The starting design is a 70-residue, two-helix minibinder against a VPS37 C-terminal domain-containing protein. All structures and binding effects here are model predictions, not experimental findings.

Target: MTPRKEKALQALLVSRTRAEAAKVAGIAESTLRSYMQDSEFVDRYKQAFGDIVRDAARQAQQTLSPALSTLREIMEDKGEQAQARITAARSVLEYSLKLCEQTDILEQLRELEKWKMESEER

Starting design: GRSAIELLEILADSNTAFQTQLDEAISNGGSATERIRIVLEFLEVVLETLEEFQKAERASDRAEELEDDS

The binder's first helix runs from the target's L13 to R16 segment along its I52, A56 and T63. The second lays hydrophobic side chains against the target's A67, L71, I74 and Y95, then continues toward its F49. Changes always refer to binder positions, and the incumbent is the best design so far.

## Trial 1

This trial looks at T to V at position 33, L to I at 43 and E to M at 64. The predicted call is reduced binding. The variant has no reliable placement, so its new contacts are unknown. Binder L43 rests against target Y95 in the incumbent, and binder E64 pairs with target K46, a salt bridge methionine cannot make. No single change can be blamed.

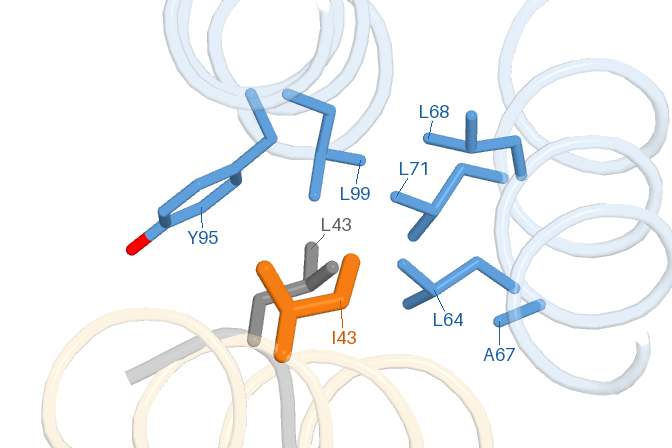
L to I at position 43, with the old side chain gray, the new one orange and target residues, including L64, L71 and Y95, blue. The close-ups each come from a single predicted structure, whose polar contacts are dashed; the description keeps to bonds found in a majority of the models.

## Trial 2

As for E to Q at position 6, V to M at 39 and E to W at 57, predicted binding ends up far worse. The model cannot settle on a complex. Binder E6 gives up its charge pairing with target R16, while larger side chains replace those against target A67, T70 and L71 (position 39) and F49 (position 57). Crowding is plausible but unproven.

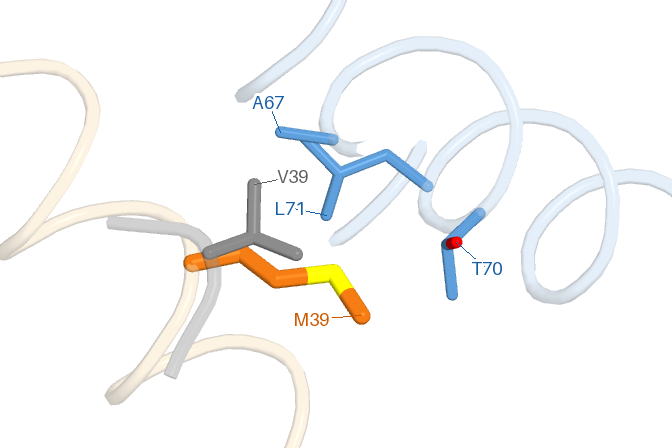
V to M at position 39, beside target A67, T70 and L71.

## Trial 3

With V to I at position 39, F to Q at 42 and F to N at 53, the variant is predicted to bind much more weakly than the incumbent. Its placement is uncertain. Besides enlarging position 39, it puts polar amides where aromatic rings cover target T63 and A67 (position 42) and I52, V53 and A56 (position 53), probably sacrificing hydrophobic burial.

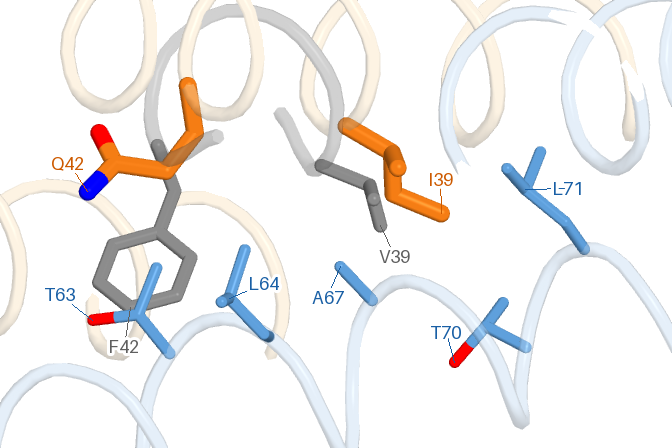
V to I at position 39 and F to Q at 42, near target T63, A67 and L71.

## Trial 4

If N to I at position 15 is made, predicted binding is essentially untouched. Hydrogen bonds to target Q59 and T63 give way to nonpolar contact with the same residues, which may compensate. The binder's salt bridge to target K46 also lapses. The starting design stays.

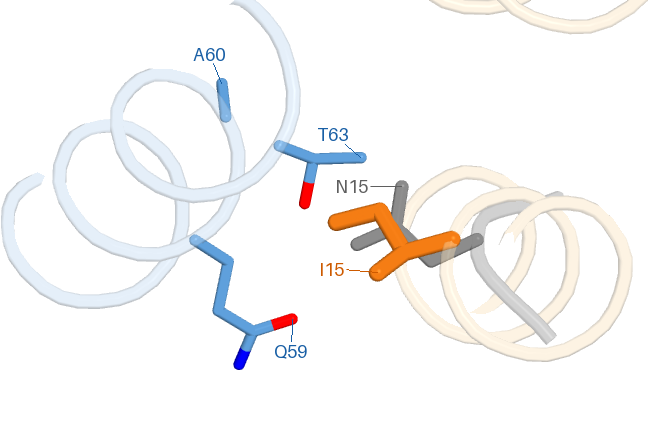
N to I at position 15, beside target Q59, A60 and T63.

## Trial 5

Swap in L to F at position 50, Q to R at 54 and E to P at 67, and the binder is predicted to be far stronger. Position 50 shifts from target L106 to A56, A57 and A60, whose small side chains plausibly leave room for a ring. Position 54 moves from target I105 to Q102, and position 67 lets go of target M36 and Q37. Credit cannot be divided, and all three changes enter the new incumbent.

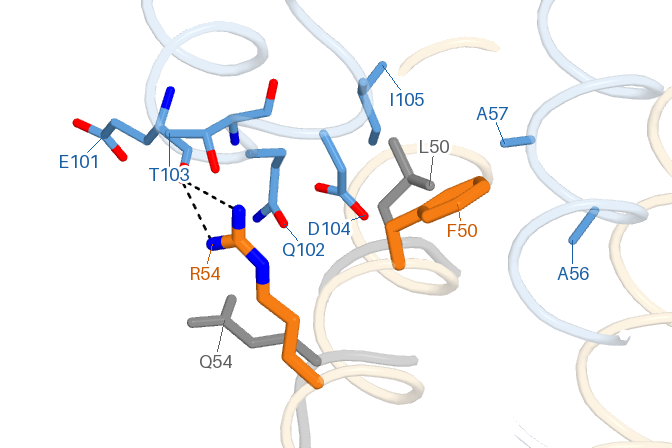
L to F at position 50 and Q to R at 54, near target A56, A57, Q102 and I105.

## Trial 6

Next come F to H at position 18 and F to Y at 53. The predicted call is sharply reduced binding. Binder H18 loses the ring's contacts with target T63 and A67. Binder Y53 leaves target I52 and A56, reaching toward A57 and I105 and hydrogen bonding to Q108. Both sites may prefer a less polar ring, though either could drive the loss.

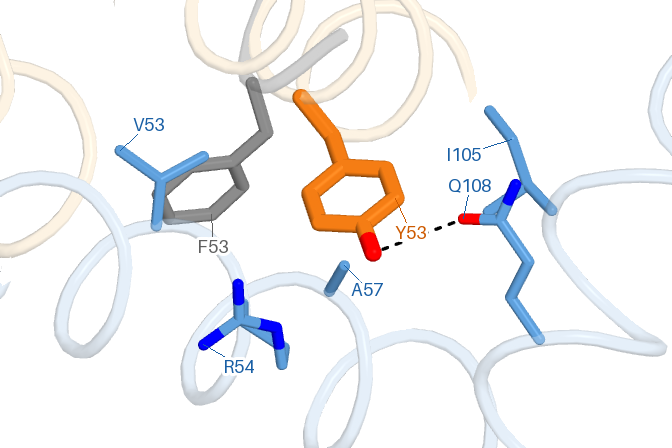
F to Y at position 53, with the old binder laid onto the new pose, near target V53, A57, I105 and Q108.

## Trial 7

As for S to M at position 3, the binder ends up far worse in predicted binding. The serine sits against target V14 and S15, and without it no dependable pose emerges. This lone change suggests that a long side chain does not fit, or that serine helps start the first helix.

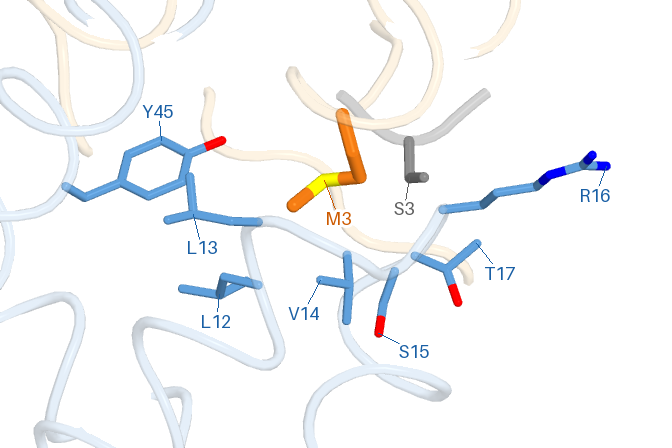
S to M at position 3, beside target V14, S15 and R16.

## Trial 8

Set the variant with L to F at position 43 against the incumbent, and the variant is predicted to bind tighter. Leucine reaches only target Y95, whereas phenylalanine also meets L64, A67, L68, L71 and L99. The ring appears to fill an underused hydrophobic pocket, outweighing binder F42's lost contact with target A67. This becomes the incumbent.

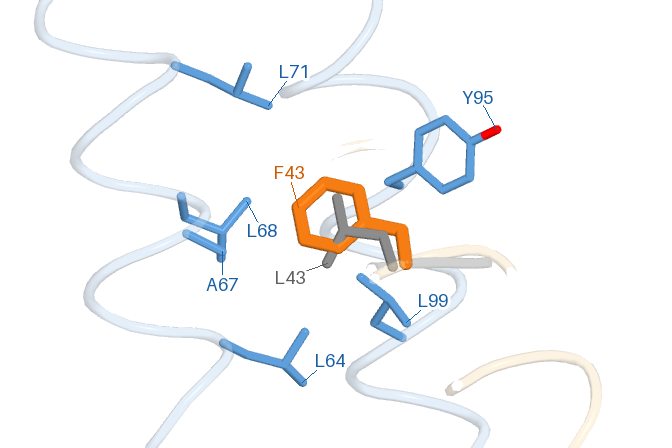
L to F at position 43, among target L64, A67, L68, L71, Y95 and L99.

## Trial 9

If A to V at position 32 and F to Y at 42 are made, binding probably stays about the same in the model. Position 32 still meets target I74 and E80, and position 42 still meets target T63 and L64, so the extra atoms find no new partners. Binder R35 loses its salt bridge to target E80 at no evident net cost. Neither change is kept.

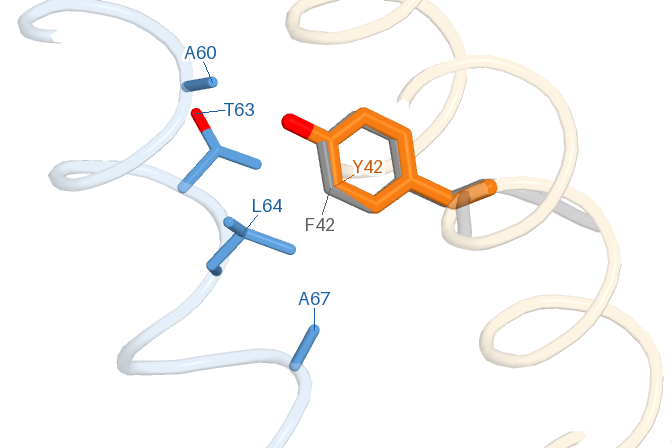
F to Y at position 42, beside target T63 and L64.

## Trial 10

Swap in L to M at position 22 and S to I at 60, and the result is a stronger predicted binder. Position 22 only grazes target T70 either way. Position 60 goes from brushing target R18 and Y45 to nestling against Y45, K46 and F49. Hydrophobic contact with those rings is the likelier cause, although it is not isolated. Both changes carry forward.

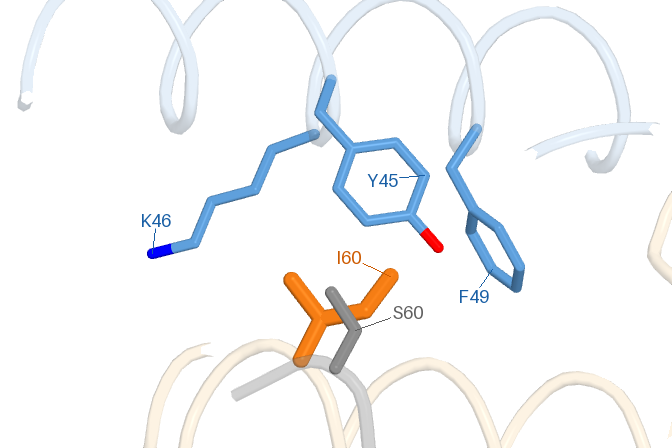
S to I at position 60, against target Y45, K46 and F49.

## Trial 11

This trial combines I to A at position 5, S to G at 14 and R to K at 35. The predicted call is no real effect. Binder A5 loses side-chain contact with target L13 and I52 but keeps V14 and the backbone hydrogen bond to L13, which may matter more. Position 14 stays off the target, and binder K35 only skims target T70 and I74. The incumbent stands.

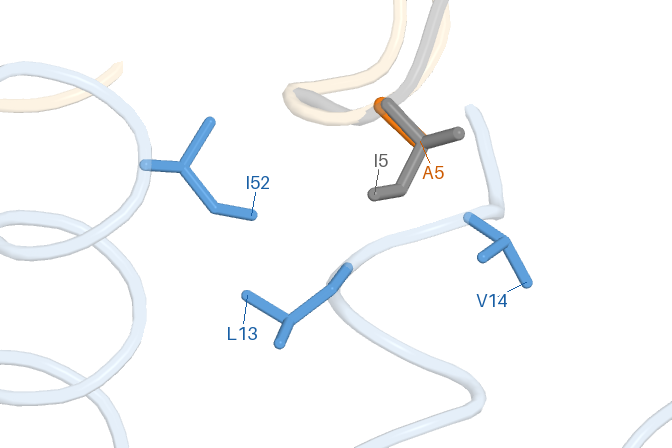
I to A at position 5, near target L13, V14 and I52.

## Trial 12

As for I to L at position 36, F to M at 53 and E to D at 57, modelled binding ends up much worse. Binder L36 loses target L71, and binder M53 holds only target A56, dropping F49, I52 and V53. Binder D57 touches target F49, while the salt bridge from binder D61 to target K46 disappears. Thinner hydrophobic packing is the likely cost.

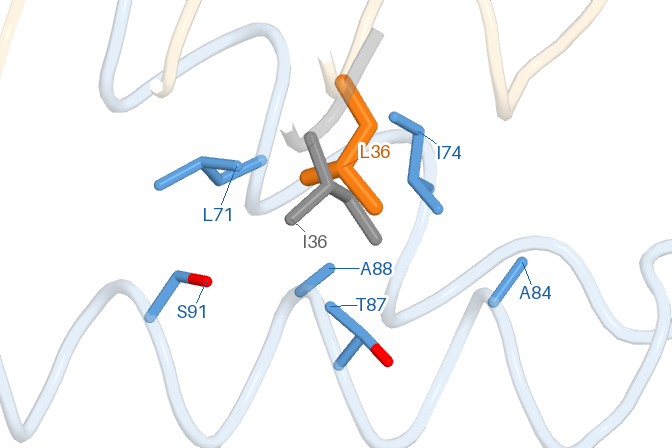
I to L at position 36, among target L71, I74, T87 and A88.

## Trial 13

The variant with F to H at position 42 and the incumbent are predicted to bind about equally. Histidine gives up target L64 but hydrogen bonds to T63, and the binder's first helix gains contact with target A60 and T63. These shifts may balance, and the change is not retained.

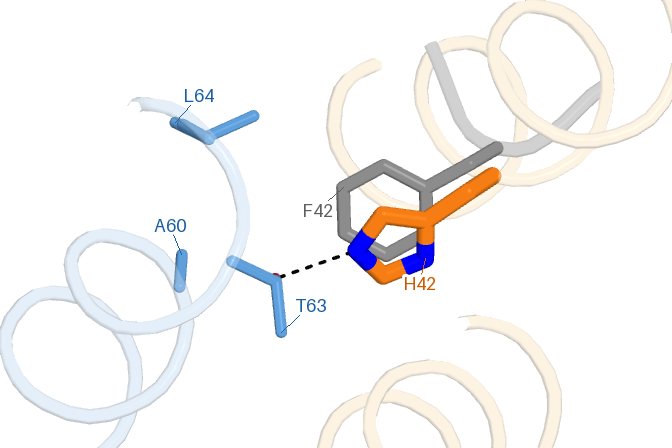
F to H at position 42, near target A60, T63 and L64.

## Trial 14

If F to L at position 18, E to Y at 44 and L to A at 66 are made, predicted binding is severely compromised. Binder L18 hardly reaches the target T63, P66 and A67 patch that the ring covers. Binder Y44 loses the glutamate's hydrogen bond and packing with target Y95. Position 66 has no lasting contact either way, so the other two are the likelier causes.

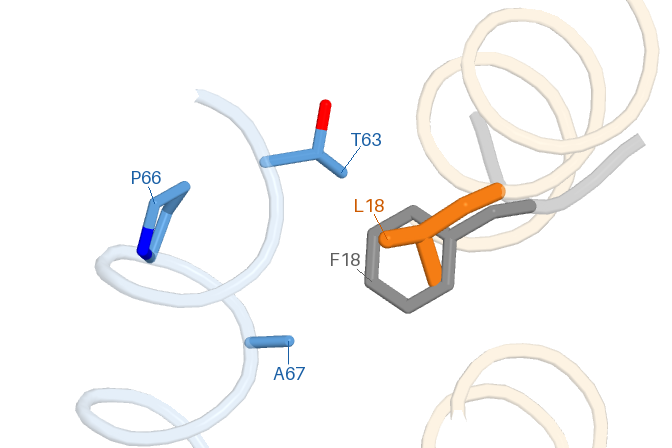
F to L at position 18, near target T63, P66 and A67.

## Trial 15

Swap in I to S at position 5, E to N at 6 and L to I at 47, and the binder is expected to bind much like the incumbent. Binder S5 trades side-chain packing for an added hydrogen bond to the backbone of target L13. Binder N6 loses target R16, so that salt bridge looks dispensable here. Binder I47 keeps target Y95 and K98 but not L99. None is adopted.

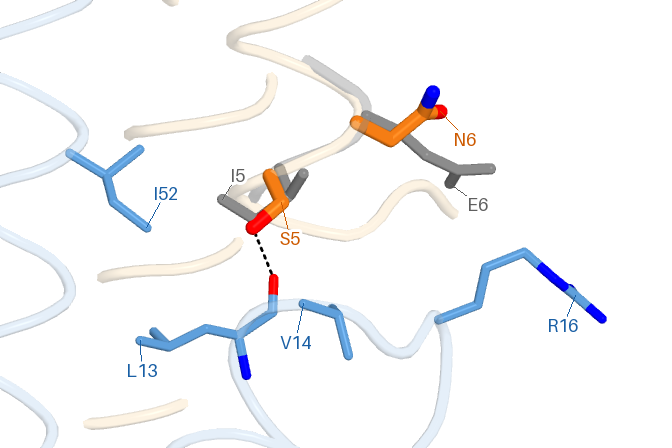
I to S at position 5 and E to N at 6, near target L13, V14 and R16.

## Trial 16

Here the change is E to Q at position 57. The predicted call is essentially unchanged binding. Glutamine leans on target F49 where glutamate only brushes it, suggesting that neither this contact nor the charge matters much. The incumbent stays.

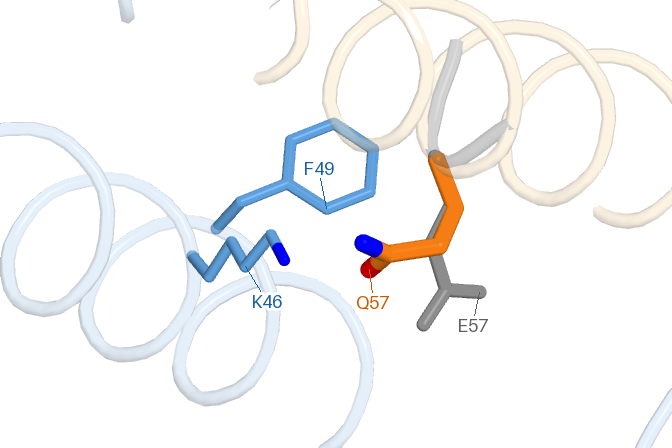
E to Q at position 57, near target K46 and F49.

## What the target wants

The best design is the trial 10 variant, carrying M22, F43, F50, R54, I60 and P67. It has a confidently modelled interface and is predicted to bind far better than the start.

Final design: GRSAIELLEILADSNTAFQTQMDEAISNGGSATERIRIVLEFFEVVLETFEEFRKAERAIDRAEELPDDS

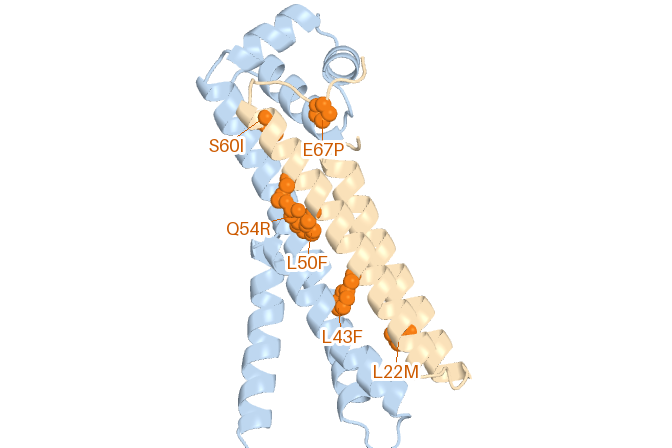
The final complex, with the target pale blue, the binder pale orange and side chains that differ from the start as orange spheres.

The predictions favor hydrophobic side chains spread along the binder's second helix. The clearest case is F43, in the pocket between target L64, L71 and Y95. Binder F50 over target A56 and A57, and binder I60 against target Y45 and F49, are also favored, though each arrives with other changes.

They also favor keeping small, polar S3, aromatic F18 and F53, branched I36 and V39, and E44 with its hydrogen bond to target Y95. Every variant altering one of these is predicted far worse, but only position 3 is tested alone. Binder positions 5, 6, 15, 35, 42 and 57 accept at least some substitutions without predicted gain or loss. The changes to avoid, on this evidence, are a long side chain at position 3 and smaller or more polar replacements for the rings at 18 and 53.